# Mutations in a minibinder designed against a Halomonas elongata protein

The target is a carboxypeptidase regulatory-like domain-containing protein from Halomonas elongata.

Target sequence: MPRQVDFPEAEYAALEKTGNAALSGRLTLDTASGTVVGGGETISVAPVTTYSAEAAEQALAGRAVERADPRARAYTHTTRTDGNGYFMLRGLPSGNFYVSGSLVDPTSGQRRVIIHEVGLRDGQHREIQLNR

Starting binder sequence: NRSVEEIIERLRELLAEAKKQIEKGNDEKVYELFEEILNALRELAEAAEGDEEAREILQEFIERLFEIMAEWAGQ

Here is the predicted structure of the unmutated complex.
């Protein structure tokens, strides 16, 4: 039996799937041994809703996150970092987003999740440092 | 038939209690409170349908929850 509440259709109906904003950045992790670069990792950009907030909470708590409802995935943009941890996504609508990635902490061997909440205005090109 | 204002009051109380329990290290209660906050946020989202001011308030509470969760998780 799933623990998730019903999918919030009204919240998603108010959103656009695409637009003219863009987001770029670099995925890194600060460790006691220095900064680790997240090359070749997946970057996910999803609109902030009560549904995605639940997923973000589970991920930050270190819990396994269930595969998102296909209706939510239709609003999610993904890309991959290059070998130096840089990424670029175009075609984003205005709004608030969870921007997430993960990479392995070499000191512990554990995969660490990094999530930032980022606002985009229509047509904005924003550059961030996706790190923790 | 809970009003937007009543839901907002409840969210304010739940967020304050979550911060308090985080300081006490009571992780089990923190998880319970996060679930209650998420449910109240969904209730607010439904009550705020078609109300742009209330939707802005909803987004502010979601951001507040995210900040608390990230701090609690050590991010």
């Amino acid at each position: 039996m799933p623990r998730q509440v019903d999918f919030p259709e009204a919240e998603y109906a108010a959103l656009e799937k695409t637009g003219n904003a863009a987001l770029s950045g670099r995925l890194t992790l600060d460790t006691a041994s220095g900064t680790v670069v997240g090359g070749g990792e997946t970057i996910s950009v999803a609109p902030v809703t009560t549904y995605s907030a639940e997923a973000a909470e589970q991920a930050l708590a270190g819990r396994a996150v269930e595969r998102a409802d296909p209706r939510a995935r239709a609003y999610t943009h993904t890309t991959r970092t290059d070998g130096n941890g840089y990424f670029m996504l175009r075609g984003l609508p205005s709004g608030n987003f969870y921007v997430s990635g993960s990479l392995v902490d070499p000191t512990s061997g554990q995969r660490r999740v990094i999530i930032h909440e980022v606002g985009l205005r229509d047509g904005q090109h924003r550059e961030i440092q996706l790190n923790r | 038939n809970r009003s937007v204002e009543e839901i907002i009051e409840r969210l304010r109380e739940l967020l304050a209690e979550a911060k308090k329990q985080i300081e006490k290290g009571n992780d089990e209660k923190v998880y319970e409170l996060f679930e209650e906050i998420l449910n109240a946020l969904r209730e607010l989202a439904e009550a705020a349908e078609g109300d742009e001011e209330a939707r802005e308030i909803l987004q502010e509470f979601i951001e507040r929850l995210f900040e608390i969760m990230a701090e609690w998780a050590g991010q």

Every structure and effect on binding described here is computed by a structure prediction model, not measured.

## E63H

Glu63, on the binder's third helix, lies against target Glu117, a strand residue of the same charge. With histidine in its place, the variant is far more likely to bind than the starting design, by the model, and becomes the incumbent, the design on which further mutations are made. His63 keeps the contact with Glu117 and adds a hydrogen bond to it. The gain probably comes from exchanging repulsion between carboxylates for a favorable polar pairing.

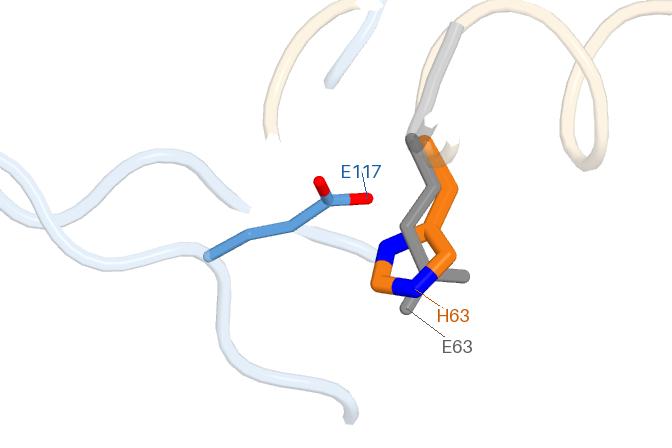
E63H beside target Glu117, with the old side chain in gray, the new one in orange and the target in blue. The close-ups each come from a single predicted structure, whose polar contacts are dashed; the text goes by what most predictions agree on, which may be fewer bonds.

## L38E

Leu38, on the binder's second helix, rests against the helical target residues Ala53 and Glu54. Glutamate here makes predicted binding much less likely, and the incumbent stays. The model cannot place this variant reliably. A plausible cause is that a nonpolar contact gives way to a negative charge next to Glu54.

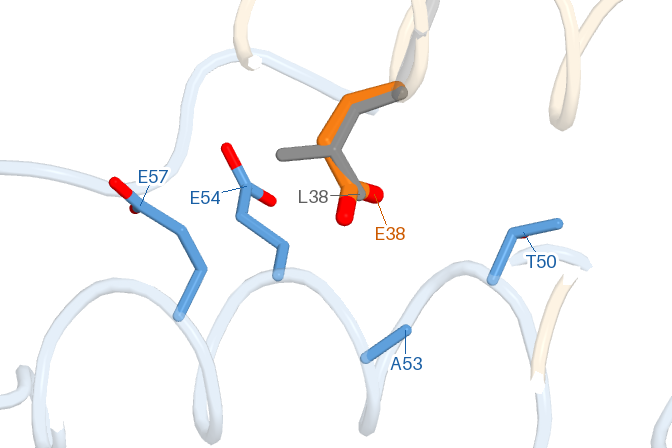
L38E overlaid on the incumbent's pose, with target Thr50, Ala53, Glu54 and Glu57.

## F66L

From the third helix, binder Phe66 reaches target Leu60 and the strand residues Tyr98, Ile115, His116 and Glu117. The model rates the leucine variant far less likely to bind, so it is dropped. No dependable complex emerges. Leucine is hydrophobic too, but it may be too small to span the surface that the ring covers.

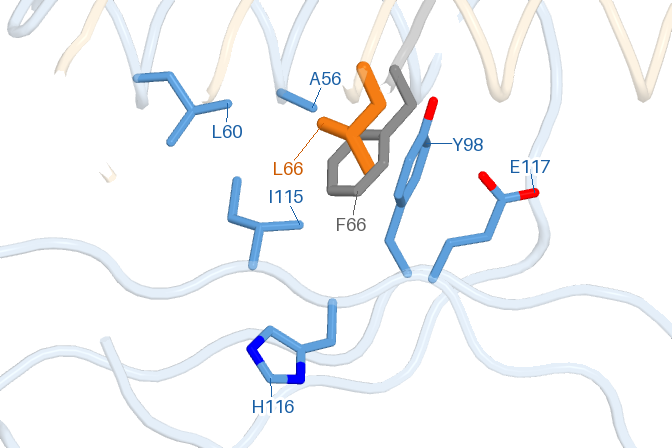
F66L among target Ala56, Leu60, Tyr98, Ile115, His116 and Glu117.

## L38V

Valine shortens binder Leu38, which touches target Ala53 and Glu54. Binding becomes much less likely in the model, and leucine is retained. Val38 still meets Glu54 but no longer reaches Ala53, and binder Arg55 loses its contact with target Ala14. Since valine adds no charge, reach and shape appear to matter at this position as well.

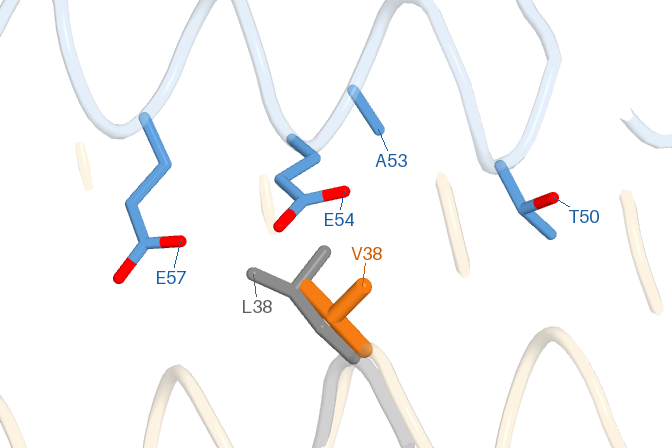
L38V near target Thr50, Ala53, Glu54 and Glu57.

## Q59A

Gln59, on the binder's third helix, hydrogen bonds to target Asn96 and to the backbone of Val48 in a target loop. Trimming it to alanine leaves the design far less likely to bind, by the model, and the incumbent is unchanged. The variant's position on the target is uncertain. A methyl group cannot form these hydrogen bonds, which may explain the loss.

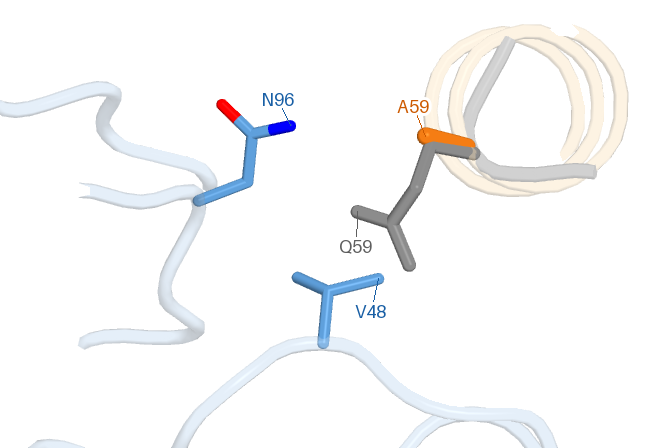
Q59A superimposed on the incumbent's pose, beside target Val48 and Asn96.

## Q59L

Leucine replaces the same binder glutamine, putting a nonpolar side chain of similar size opposite target Val48 and Asn96. The predicted likelihood of binding falls sharply, so Gln59 stays. The model settles on no trustworthy arrangement. Taken with the alanine result, this suggests that the site needs the polar amide and that bulk is no substitute.

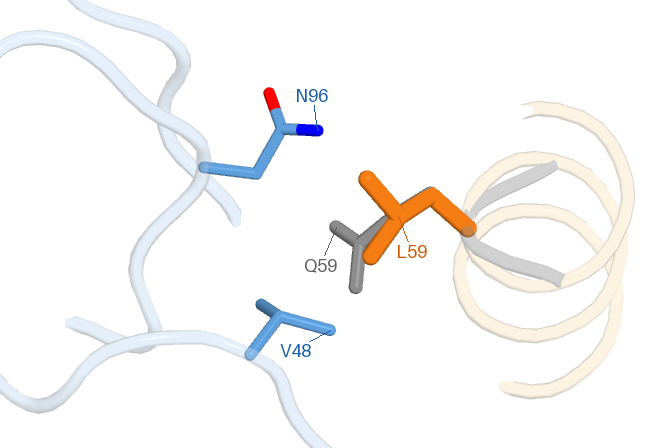
Q59L overlaid on the incumbent's pose, beside target Val48 and Asn96.

## F66M

Methionine, long and flexible, replaces binder Phe66 where it meets target Leu60, Tyr98 and Ile115 through Glu117. By the model, this variant is much less likely to bind, and it is discarded. Its contacts cannot be assigned with confidence. Methionine has length, but presumably lacks the rigid, flat face that suits this patch.

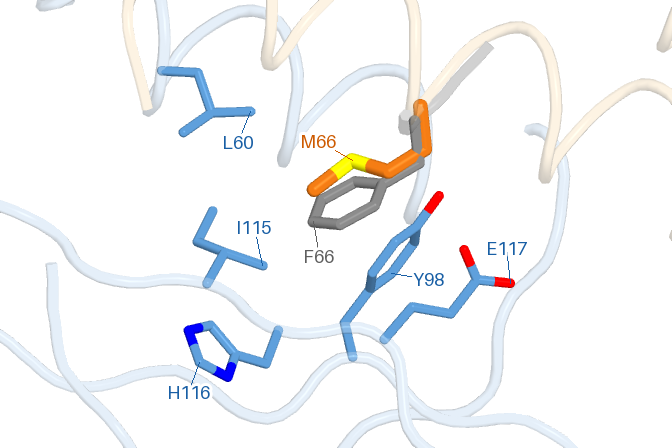
F66M with target Leu60, Tyr98, Ile115, His116 and Glu117.

## F66V

Binder Phe66, which bridges target Leu60 and the neighboring strands, becomes a short, branched valine. The model finds binding far less likely, and phenylalanine remains. No reliable pose is obtained. Valine probably leaves much of the ring's space empty, in keeping with the other aliphatic replacements.

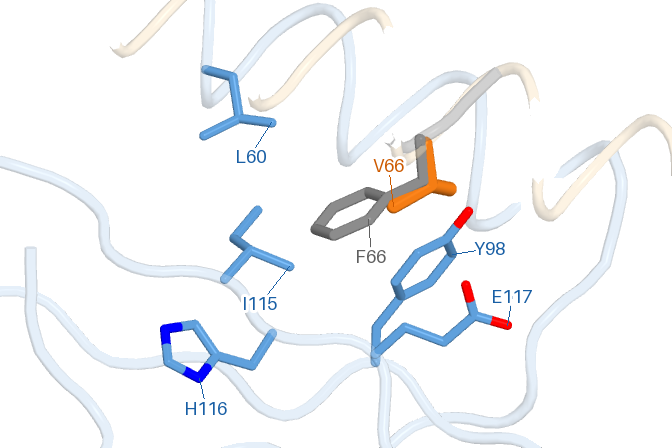
F66V facing target Leu60, Tyr98, Ile115, His116 and Glu117.

## R42Q

In the incumbent, Arg42 on the second helix hydrogen bonds to the backbone of target Asp6. A glutamine there is predicted to make the binder much less likely to bind and is not adopted. The resulting complex is too uncertain to interpret. Glutamine can donate hydrogen bonds, but it may fall short of that backbone, and it gives up a positive charge on an acidic face of the target.

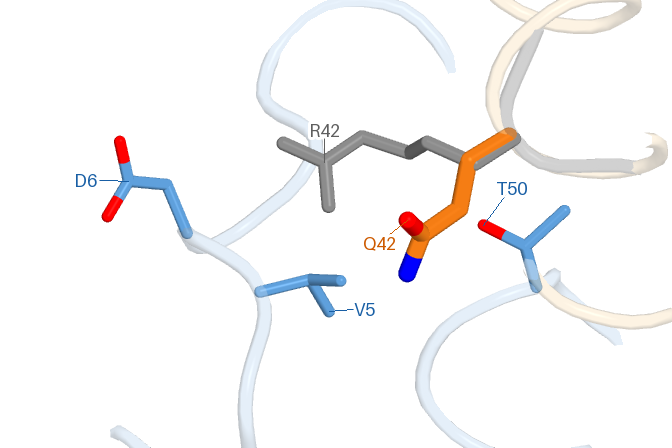
R42Q set on the incumbent's pose, with target Val5, Asp6 and Thr50.

## A45K

Ala45, on the binder's second helix, sits against target Glu11. With lysine substituted, the modelled chance of binding drops steeply, and alanine is kept. The model finds no convincing placement. Although lysine could in principle pair with Glu11, the likelier reading is that the chains approach too closely here to admit a long side chain.

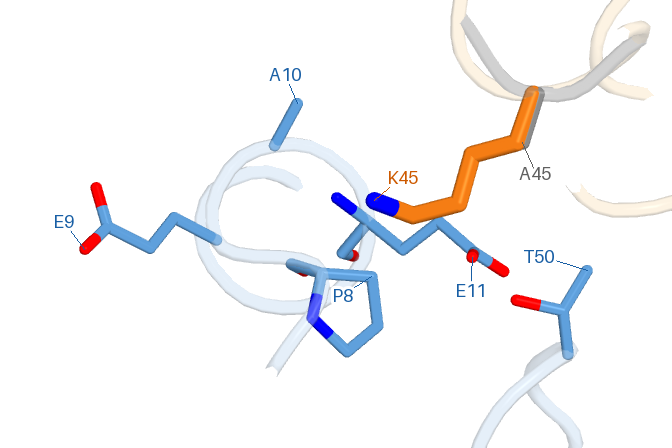
A45K overlaid on the incumbent's pose, with target Pro8, Glu9, Ala10, Glu11 and Thr50.

## L41H, R42F and F66N

This variant changes binder Leu41, which only grazes target Thr50; Arg42, which bonds to the target's Asp6 backbone; and Phe66, which covers the target patch around Leu60 and Tyr98. It is far less likely to bind according to the model, and none of its mutations is carried forward. Its binding mode is unresolved. The effects cannot be separated, although earlier single replacements make the removal of Arg42 and Phe66 plausible causes.

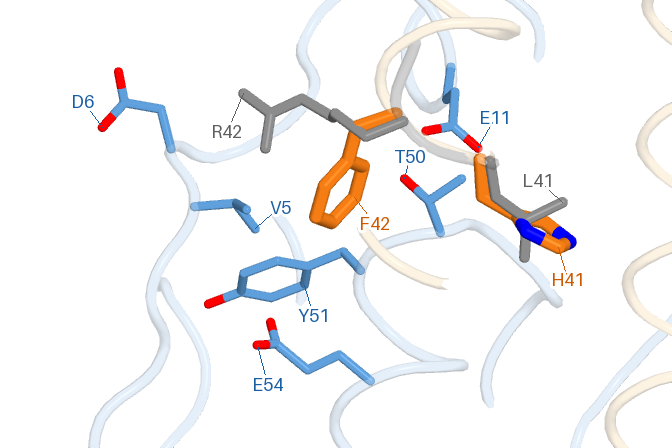
R42F and L41H on the incumbent's pose, with target Val5, Asp6, Glu11, Thr50, Tyr51 and Glu54.

## N39G

Asn39 lies on the binder's second helix and has no consistent partner on the target. Glycine here makes the design far more likely to bind, by the model, and this variant becomes the incumbent. Gly39 has no lasting contact either, but nearby binder Arg42 gains a hydrogen bond to target Thr50. Glycine usually destabilizes helices, and the local contacts do not fully explain the result. Removing the side chain may let Arg42, about a turn away, settle differently.

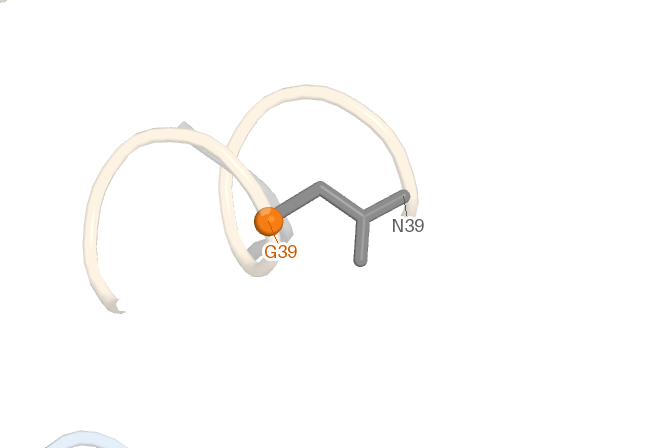
N39G, with no target residue near enough to be drawn.

## R10L

Arg10, on the binder's first helix, makes no persistent contact with the target. The leucine variant is about as likely to bind as the incumbent in the model, and it is not taken up. Leu10 does not engage the target either, which probably explains why losing the charge matters so little.

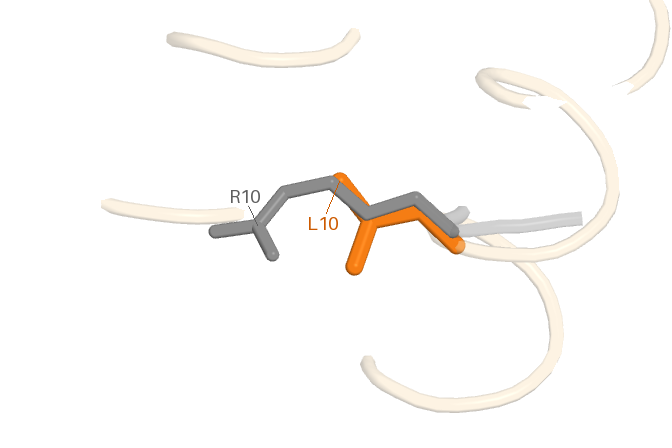
R10L, with no target residue within drawing distance.

## R42Q, W72H and Q75R

Binder Arg42 now hydrogen bonds to target Thr50 and the Asp6 backbone and forms a salt bridge with Glu54, while lying near the target's like-charged Arg3. Toward the binder's C terminus, Trp72 touches target Ala61, and Gln75 bonds to the backbone of target Ile115 and rests against that residue and Arg132. Mutating all three makes predicted binding much less likely, so the incumbent stands. The model gives no credible docking. R42Q was damaging alone in an earlier background and could suffice here, leaving the effects of W72H and Q75R unknown.

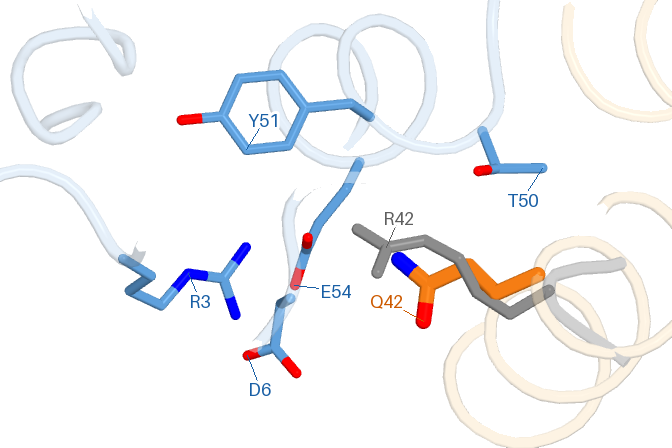
R42Q superimposed on the incumbent's pose, with target Arg3, Asp6, Thr50, Tyr51 and Glu54.

## E35R, L65F and M69V

Neither Glu35 on the binder's second helix nor Leu65 on its third holds a regular contact with the target, while Met69, a turn beyond Leu65, touches target Glu57. The combined variant is more likely to bind, by the model, and takes over as the incumbent.

Phe65 now lies against Glu57, Val69 meets both Glu57 and target Leu60, and Arg35 has no stable partner. Elsewhere, binder Phe66 adds a contact with target Ala56, and binder Arg55 leaves target Ala14. Fuller packing along this target helix is a reasonable explanation, and the charge reversal might suit the acidic surface from a distance, but no single mutation can be credited.

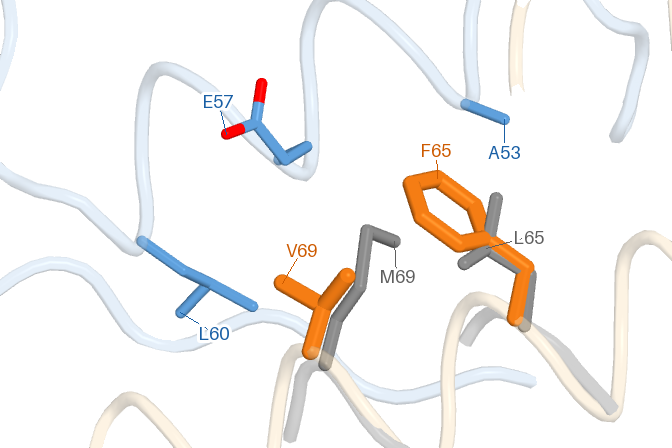
M69V and L65F with target Ala53, Glu57 and Leu60.

## L58F

Leu58, on the binder's third helix, contacts target Glu11. Phenylalanine leaves the predicted likelihood of binding essentially unchanged, and the incumbent keeps its leucine. Phe58 meets target Thr50 instead, and binder Ile62 and Phe65 both pick up target Ala53, while binder Gln59 loses its hydrogen bond to the target's Val48 backbone. The added packing and the lost interactions may roughly cancel.

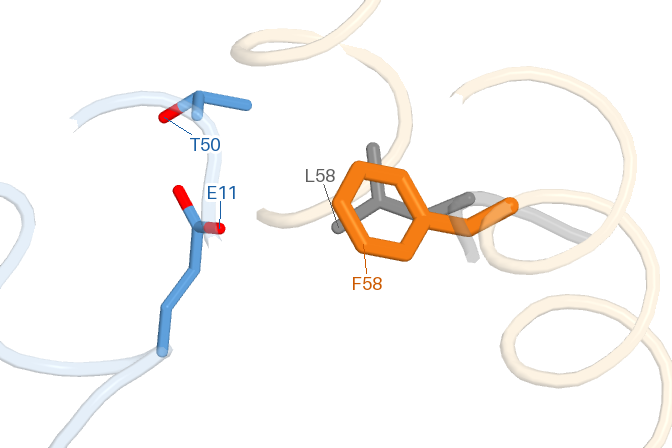
L58F with target Glu11 and Thr50.

## R35L, L38M and F65I

Of the binder residues changed here, Arg35 has no regular target contact, Leu38 rests on target Ala53 and Glu54, and Phe65 leans on target Glu57. The model judges the variant far less likely to bind, and it is set aside. Leu35 remains unengaged and Met38 keeps the leucine's partners, but Ile65 only brushes Glu57. Binder Phe34 also loses Glu57, and binder Gln59 no longer hydrogen bonds to target Val48 or Asn96. These scattered losses suggest a shift in how the helices sit, though the mutation responsible is not isolated.

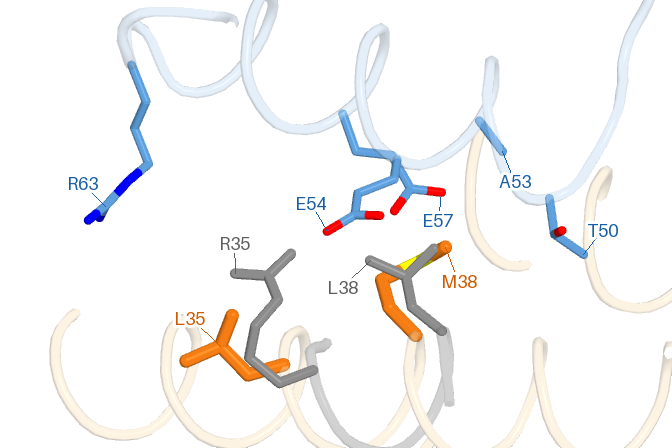
L38M and R35L with target Thr50, Ala53, Glu54, Glu57 and Arg63.

## The design carrying E35R, N39G, E63H, L65F and M69V

The best design overall combines E63H, N39G and the joint mutations E35R, L65F and M69V. By the model it is far more likely to bind than the starting design, and its interface is predicted with confidence.

Final binder sequence: NRSVEEIIERLRELLAEAKKQIEKGNDEKVYELFREILGALRELAEAAEGDEEAREILQEFIHRFFEIVAEWAGQ

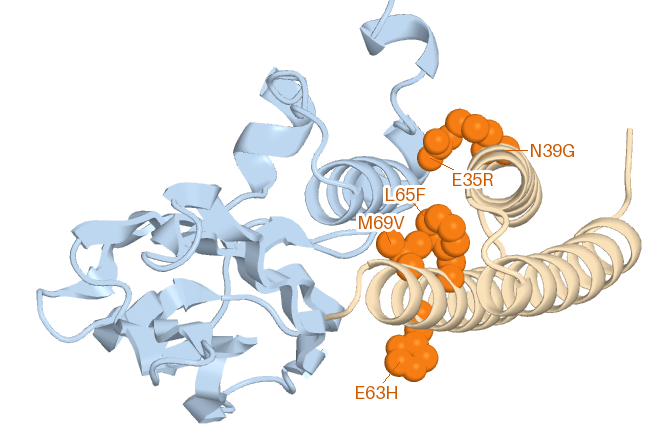
The whole final complex, with the target in pale blue, the binder in pale orange and the side chains that differ from the start as orange spheres.

The predictions favor a binder whose second and third helices present closely fitted nonpolar side chains alongside specific hydrogen bonding groups. Position 66 prefers phenylalanine, set against target Ala56, Leu60, Tyr98, Ile115 and Glu117. Position 38 prefers leucine over target Ala53 and Glu54, and position 45 suits a small alanine beside target Glu11. Among polar residues, the model favors Arg42 at the target's Asp6 backbone, Gln59 at target Asn96 and Val48, and His63 opposite target Glu117.

Glycine at binder position 39 is favored, apparently indirectly. Phe65 and Val69 cover target Glu57, but are supported only as a group with Arg35. Binder Tyr31, Phe34 and Ile62 also line the interface and remain untested, while Trp72 and Gln75 are never varied alone. Positions 10 and 58 tolerate the replacements tried.

The predictions disfavor acidic side chains facing target Glu54 or Glu117, aliphatic substitutes for Phe66, a shorter residue at position 38, lysine at position 45, and the loss of either the Gln59 amide or the long, charged side chain of Arg42.